Biochemist: How does a minibinder grip a site where small helical side chains lie among charged ones? The target is a DUF3800 domain-containing protein from Micromonosporaceae.

Target: MSAHVFVDETKERGLLIAAAVVLTPNLSSARKVMRSLVLPSQRRIHFHKERDDRRRQIVGAINGLGVQAVILDASNHPNMKVARDACLVSLVAYAAKINAARLVIERDDSTLKADRRLLFDEVQRAGLSDTLRYDHLRAHEECLLAIPDALAWCWAKRGRWRAAVQRTVVESHQL

Starting binder: DDDDDDRRLLSAIREAVDRFRRRAASSSDPSFFFFRIRISGDDYVIVVRPTGDGNRIIVTIIR

Structure prediction before any mutation:
């Protein structure tokens, strides 16, 4: 039984990366739930732009999916590029540990080329070229990216929002 | 100078590997270990993790 890992970051209060783990048998049902939350007027959920009543609805749905998440908190690291590269290398190691088949990162064109070079080198170095795929997708192309988007925001907000996602976040690592 | 920076970096690598090995010997069985170091105004992260088959340890220095 394998898993897919869905990754997003927030930079508003320093770098924080969320990785949501969805078991392969649960992908279809998780996509159905997340797609149902997308309003007719939008192509994807932008969690930071949602009203709080919508945010609570979305978090409630995520908590009901039974997914697990990992937080890489690099908000105190002064060099964003170094911190982000370290987080990506670490995510490959995490994906390997849980036998994930796929790592899906929300696409950011400003980092895409650098990301793909780093991931190619790391996956090859770790001996994962035949077992771990990595993709950069936009949130409208993969609705499951809304999960780490919401989790990263809630965790970075702390307080009641961090508490609301605490059971879903099973590991956190601070750089 | 460059020789001093090399010594500090080597020492940091050894410490990172030692910490990873100690955590791997505990019940936690970690996926990775990373820590930050600043040398001569440059920020580095050292990431330690096993290969996919678990037979080797990889150390990467990110700057």
């Amino acid at each position: 039984m394998s898993a897919h890992v869905f990754v997003d970051e927030t930079k508003e209060r320093g770098l924080l990366i969320a990785a949501a783990v969805v078991l392969t048998p649960n992908l279809s049902s998780a996509r159905k739930v997340m797609r149902s939350l997308v309003l007719p007027s939008q192509r994807r959920i932008h969690f930071h732009k949602e009203r709080d009543d919508r945010r609570r609805q979305i978090v409630g749905a995520i908590n009901g999916l039974g997914v697990q998440a990992v937080i890489l908190d690099a908000s105190n690291h002064p060099n964003m590029k170094v911190a982000r590269d370290a987080c990506l290398v670490s995510l490959v190691a995490y994906a390997a540990k849980i036998n994930a088949a796929r790592l899906v990162i929300e696409r950011d064109d400003s980092t895409l080329k650098a990301d793909r070079r780093l991931l190619f080198d790391e996956v090859q170095r770790a001996g994962l070229s035949d077992t771990l795929r990595y993709d950069h997708l936009r949130a409208h192309e993969e609705c499951l990216l809304a999960i780490p988007d919401a989790l990263a925001w809630c965790w970075a907000k702390r307080g009641r929002w961090r508490a609301a996602v605490q059971r879903t976040v099973v590991e956190s690592h601070q750089l | 100078d460059d020789d001093d920076d090399d010594r500090r970096l080597l020492s940091a690598i050894r410490e990172a590997v030692d910490r990873f090995r100690r955590r791997a010997a505990s019940s936690s069985d970690p996926s990775f270990f990373f820590f930050r170091i600043r040398i001569s105004g440059d920020d580095y992260v050292i990431v330690v993790r096993p290969t996919g088959d678990g037979n080797r340890i990889i150390v990467t220095i990110i700057r």

Structural biologist: It lays three strands and their loops across that surface. All structures and effects on binding here are computed, not measured. Residues numbered up to 63 are the binder's; higher numbers are the target's.

Biochemist: What do S31A and I61V do? Loop residue Ser31 rests against Tyr94 and Lys97; Ile61, in strand three, has no lasting target contact.

Structural biologist: They bring a large predicted gain, and this design becomes the incumbent. Ala31 keeps both partners and Val61 stays uninvolved, so contacts don't explain it.

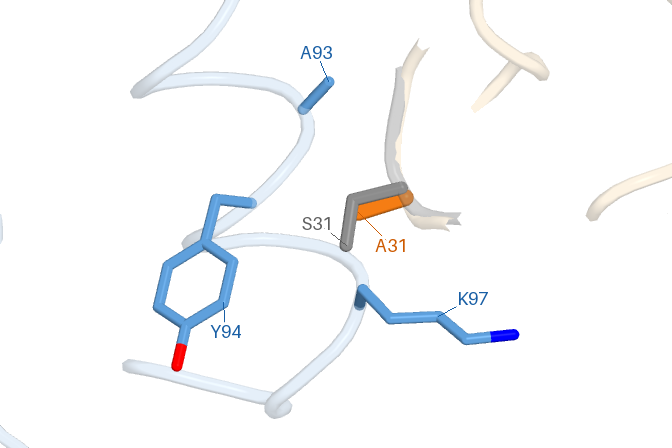
S31A beside Ala93, Tyr94 and Lys97, with the old side chain gray, the new orange and target residues blue. Each close-up shows one of several predicted models, with close polar atoms joined by dashes; the text follows the consensus of the predictions, so the two can differ.

Biochemist: Then F32S, I58W and T60E? Loop residue Phe32 meets Ser90, Tyr94 and His173. In strand three, Ile58 covers Arg125 and Ala126, while Thr60 grazes Arg125.

Structural biologist: The calculation strongly disfavors them, and no reliable complex emerges. Losing the aromatic ring may contribute.

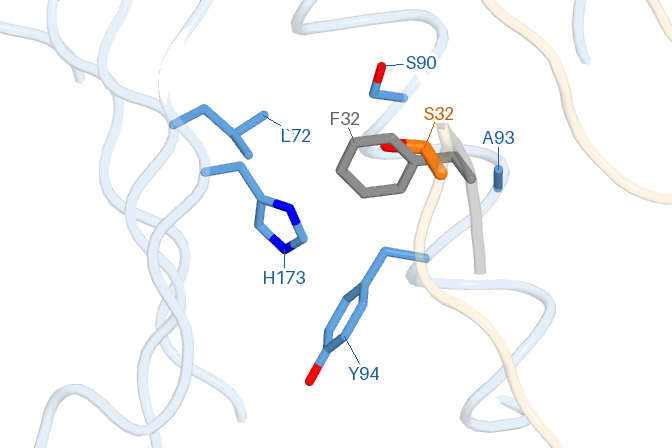
F32S, overlaid on the incumbent's pose, near Leu72, Ser90, Tyr94 and His173.

Biochemist: And F35Q, V45L and T51A? Phe35 in strand one brushes Leu175; Val45 in strand two contacts His77, Val82, Ala86 and Leu175; loop residue Thr51 touches Ala126.

Structural biologist: A predicted loss. Leu45 trades Leu175 for Ala83, Gln35 disengages and Ala51 keeps Ala126. Arg36 loses its hydrogen bond to Asn76's backbone, so perhaps the longer leucine shifts the sheet.

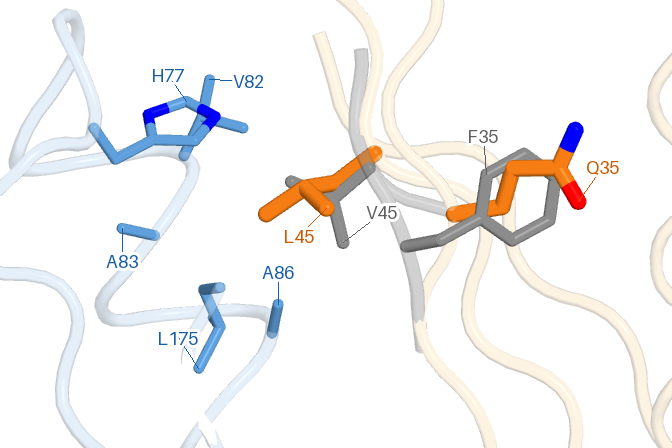
V45L and F35Q with His77, Val82, Ala83, Ala86 and Leu175.

Biochemist: What about V45Y, T51W and T60Y, putting rings at those contacts with Val82, Ala126 and Arg125?

Structural biologist: That design is predicted to bind far worse and cannot be placed with confidence. The rings may crowd the interface.

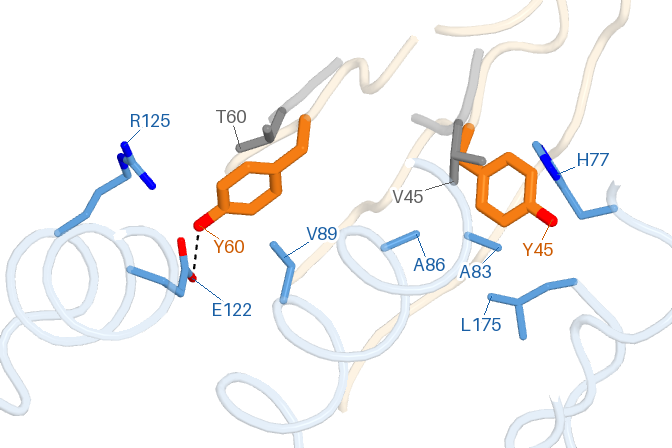
V45Y and T60Y near His77, Ala86, Val89, Glu122 and Arg125.

Biochemist: G52A with I62G? Loop residue Gly52 makes a backbone hydrogen bond with Ala126; Ile62 in strand three covers Val82, Asp85 and Ala86.

Structural biologist: A large predicted loss. Ala52 keeps the bond and adds Leu128, but Gly62 only skims Val82. Lost nonpolar packing is the likelier cause.

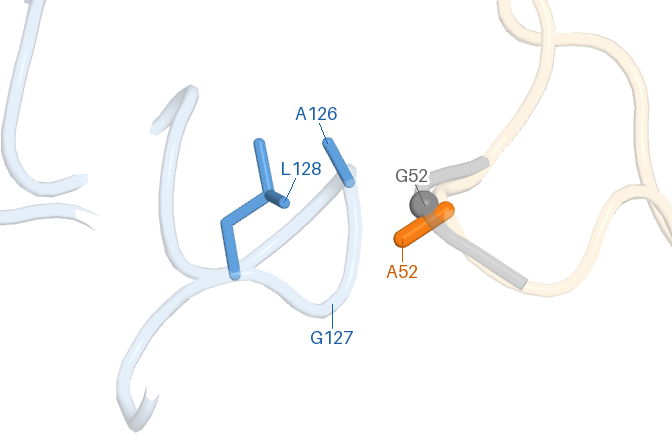
G52A beside Ala126, Gly127 and Leu128.

Biochemist: Suppose I62G accompanies F34P and R49Y? Phe34 in strand one meets Ser90, His173 and Leu175. Arg49 in strand two touches Val89 and Ala93 and forms a salt bridge with Glu122, close to Arg125.

Structural biologist: Predicted binding falls steeply, leaving no dependable arrangement. Proline lacks a backbone NH and may disturb the strand here, compounding the missing isoleucine.

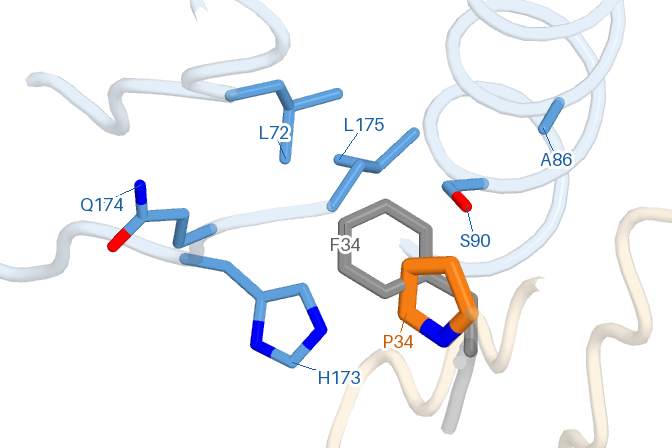
F34P near Ser90, His173 and Leu175.

Biochemist: How about R36M and V47W? Arg36 in strand one bonds to Asn76 and lies against His77 and Pro78; Val47 in strand two contacts Ala86 and Val89.

Structural biologist: They are heavily disfavored by the calculation, with no trustworthy binding geometry. Tryptophan may be too large to lie against the helix.

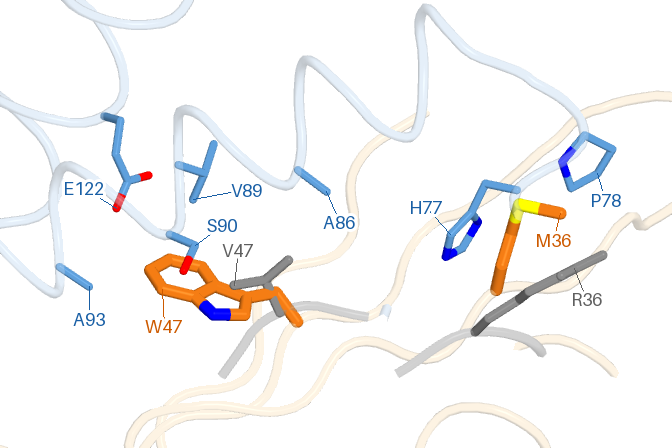
V47W and R36M with His77, Pro78, Ala86 and Val89.

Biochemist: And A31E, F34W and R56E? Ala31 touches Tyr94 and Lys97, Phe34 sits as before, and loop residue Arg56 grazes Arg125.

Structural biologist: The predicted loss is large, although Trp34 spreads onto Leu72, Cys87 and others, and Glu31 pairs with Lys97. Glu31 also leaves Tyr94 and approaches Glu171, while Glu56 disengages. Charge repulsion or bulk could outweigh the added contacts.

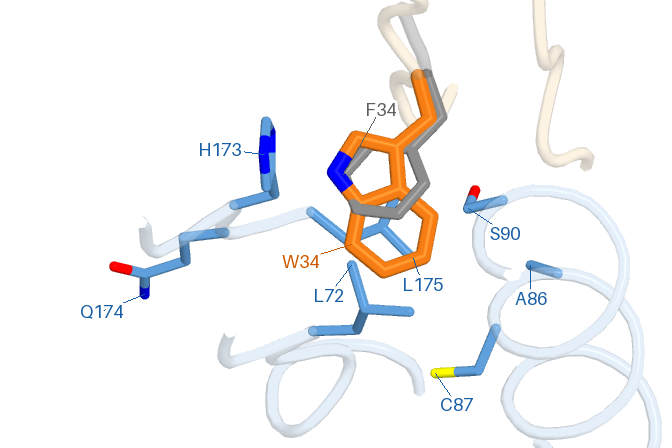
F34W among Leu72, Ala86, Cys87, Ser90, His173 and Leu175.

Biochemist: What of R36T and G52Y, replacing the residues bonded to Asn76 and Ala126?

Structural biologist: Binding is predicted to worsen. Thr36 retains only His77, and Tyr52 leans on Leu128. Both hydrogen bonds disappear, a plausible cost.

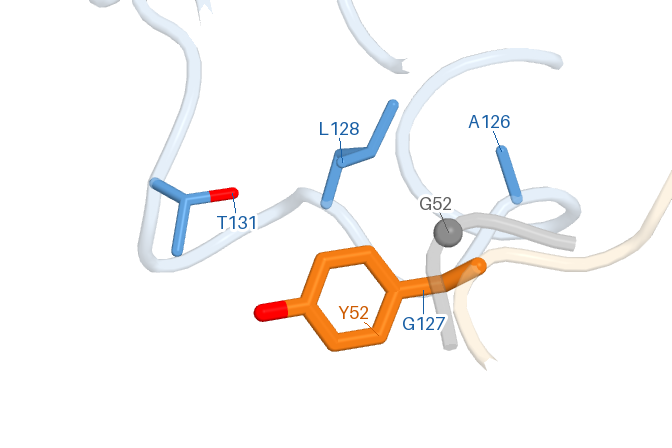
G52Y near Ala126, Gly127, Leu128 and Thr131.

Biochemist: R36P with I58V, changing that arginine and the isoleucine over Arg125 and Ala126?

Structural biologist: The calculation disfavors the pair. Pro36 hardly reaches His77 and Val58 loses Ala126. New contacts from Phe34 to Ala86 and Cys87 apparently don't compensate.

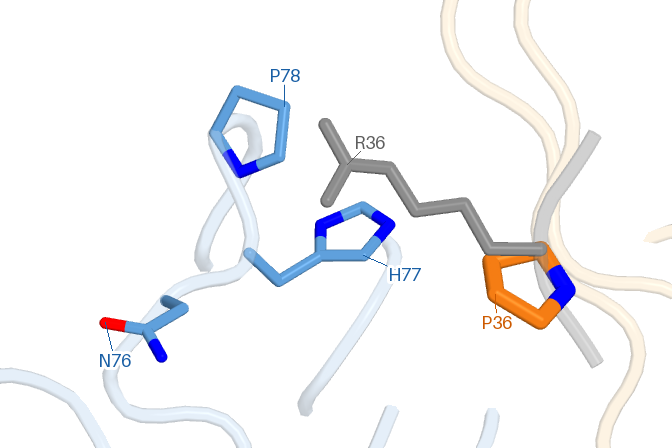
R36P beside Asn76, His77 and Pro78.

Biochemist: And R36P with R49Y and G52A, where the old partners include Asn76, Glu122 and Ala126, respectively?

Structural biologist: A predicted gain, so all three enter the incumbent. Tyr49 contacts Ala93 and Ala126 and hydrogen-bonds to Glu122. Pro36 meets Leu175, Phe34 adds Ala86 and Cys87 but leaves His173, and Ala52 loses the backbone bond. Tyrosine may satisfy Glu122 without repelling Arg125, though no design isolates its effect.

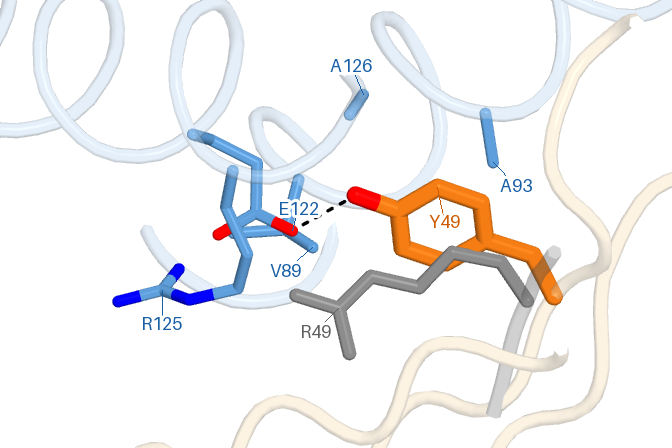
R49Y with Val89, Ala93, Glu122, Arg125 and Ala126.

Biochemist: From there, R22A, F34T and T51S? Helical Arg22 has no stable target partner, Phe34 covers Ala86, Cys87, Ser90 and Leu175, and Thr51 now just brushes Ala126.

Structural biologist: Predicted binding is about level, and the incumbent stays. Thr34 keeps only Leu175, while Ala52 regains the Ala126 backbone bond, possibly compensating.

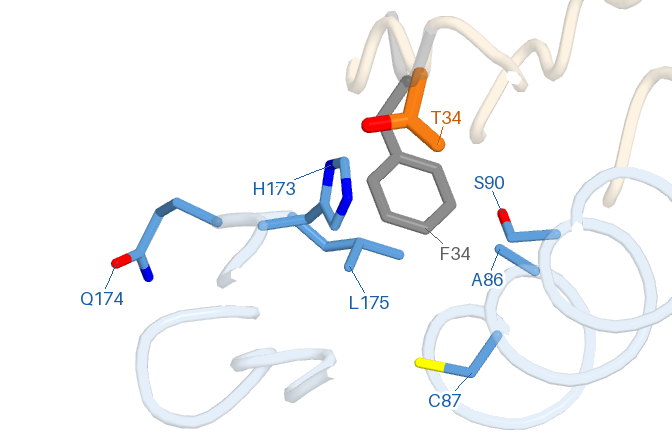
F34T near Ala86, Cys87, Ser90 and Leu175.

Biochemist: What follows from P36E and T51F, at the Leu175 contact and that light touch on Ala126?

Structural biologist: A predicted loss, even though Glu36 hydrogen-bonds to His77 and Phe51 spans Arg125 to Gly127. Ala31, Phe32 and Phe34 each lose a partner, suggesting that the binder sits differently.

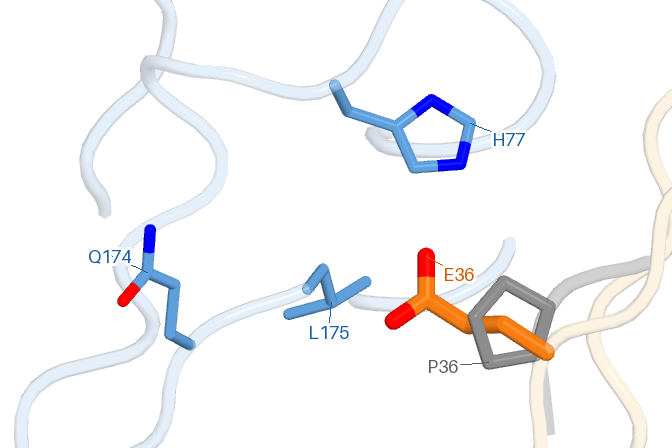
P36E beside His77, Gln174 and Leu175.

Biochemist: V59R with I62G? Val59 in strand three has no regular target contact; Ile62 still covers Val82, Asp85 and Ala86.

Structural biologist: This design is predicted to bind much worse. Arg59 pairs with Glu122 but nears Arg125, and Gly62 again gives up the packing. Repulsion and lost burial could both matter.

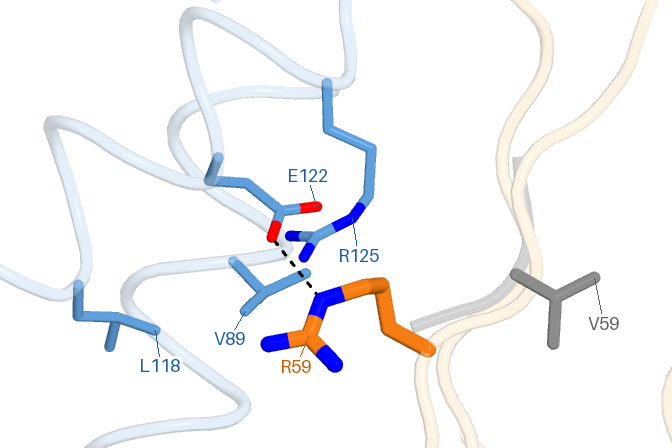
V59R with Val89, Leu118, Glu122 and Arg125.

Biochemist: And V59R with P30T and T51S? Loop residue Pro30 grazes Lys97, as Thr51 does Ala126.

Structural biologist: The calculation strongly disfavors it. None of the new residues holds onto the target, and contacts with Tyr94, Cys87 and Leu175 drop elsewhere, hinting at an indirect effect.

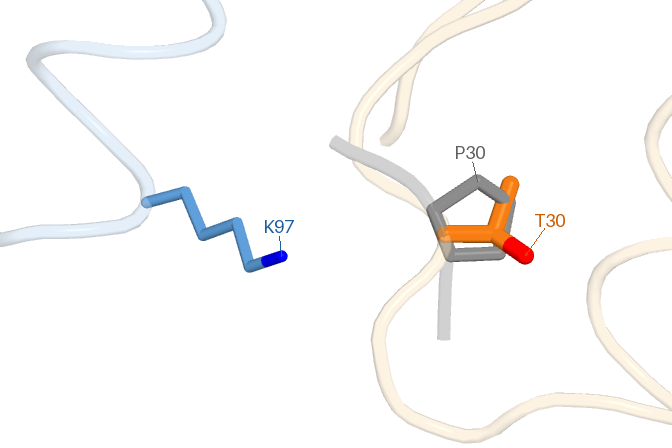
P30T beside Lys97.

Biochemist: What about V59R with the loop replacement S28P, where neither old residue engages the target?

Structural biologist: Predicted binding weakens. Neither new residue engages it either. Pro36 leaves Leu175, but the contacts offer little explanation.

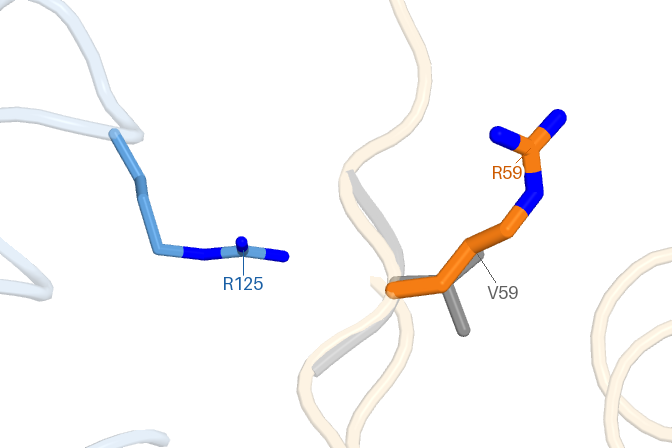
V59R near Arg125.

Biochemist: P30T and F34T together, changing the proline near Lys97 and the ring over Ala86 and Cys87?

Structural biologist: The prediction is essentially unchanged, so the incumbent remains. Thr34 again touches only Leu175. The ring seems dispensable here, perhaps because threonine suits a strand.

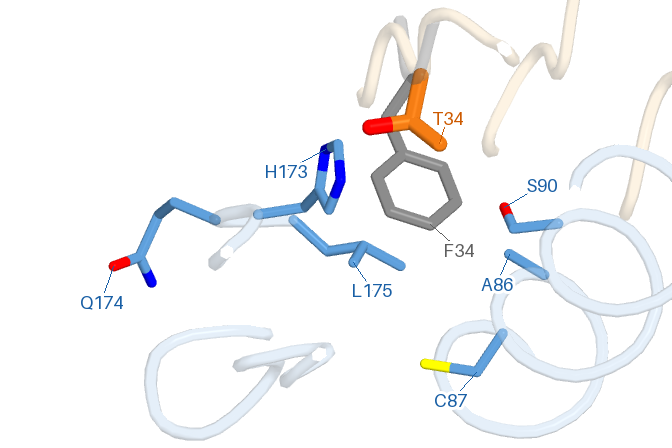
F34T with Ala86, Cys87, His173 and Leu175.

Biochemist: Then P30S and F34M at those same sites, plus P36K at the Leu175 contact?

Structural biologist: They yield a predicted loss. Ser30 skims Lys97 and His173, Met34 keeps only Leu175, and Lys36 bonds to Leu175's backbone. Threonine at 34 sheds the same contacts without a net cost, so that alone doesn't explain it.

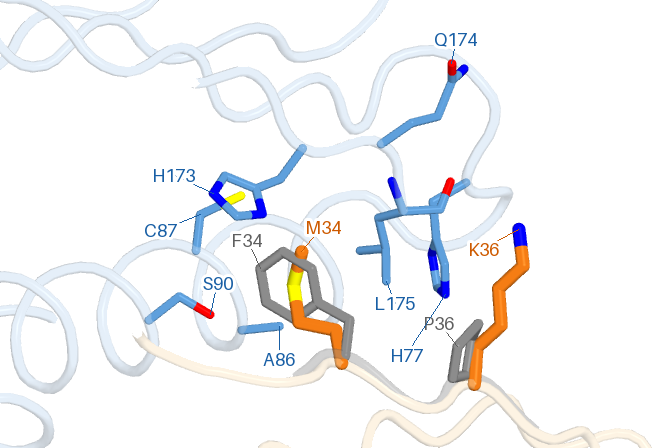
F34M and P36K near His77, Ala86, Cys87 and Leu175.

Biochemist: And D29N with T60V? Loop residue Asp29 bonds through its backbone to Lys97. Thr60 now touches Val89 and hydrogen-bonds to Glu122 and Arg125.

Structural biologist: The pair is disfavored by the calculation. Asn29 keeps its bond; Val60 touches Val89 and Arg125 but loses both hydrogen bonds. The missing hydroxyl is a likely cause, though removing negative charge near Lys97 may contribute.

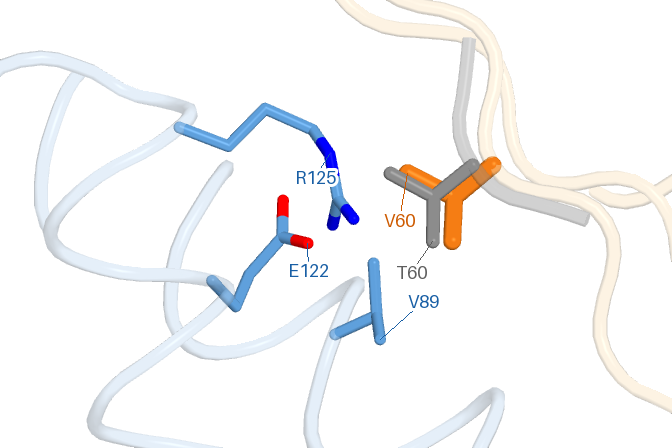
T60V with Val89, Glu122 and Arg125.

Biochemist: Which design comes out best overall?

Structural biologist: The one carrying S31A, R36P, R49Y, G52A and I61V, predicted to bind far better than the start, with a confidently modelled interface: DDDDDDRRLLSAIREAVDRFRRRAASSSDPAFFFFPIRISGDDYVIVVYPTADGNRIIVTVIR

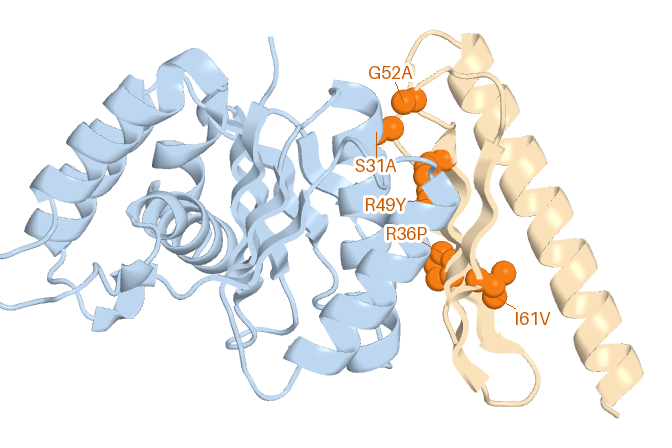
The whole final complex, target pale blue and binder pale orange, with side chains that differ from the start as orange spheres.

Biochemist: So what does this target want from a binder?

Structural biologist: The predictions favor branched nonpolar side chains, Val45, Val47 and Ile62, against the helix from Val82 to Val89, with Ile58 over Arg125 and Ala126. They favor a small Ala31 beside Tyr94 and Lys97, an aromatic Phe32 near Leu72 and His173, and neutral hydroxyl groups from Tyr49 and Thr60 at Glu122. Near Leu175, position 34 accepts phenylalanine or threonine, while Pro36 is favored only alongside Tyr49 and Ala52.

They disfavor designs with extra bulk at 45 or 47, glycine at 62 or arginine at 59, and added contacts alone promise no gain. Every design combines replacements, so these preferences for individual positions remain inferences.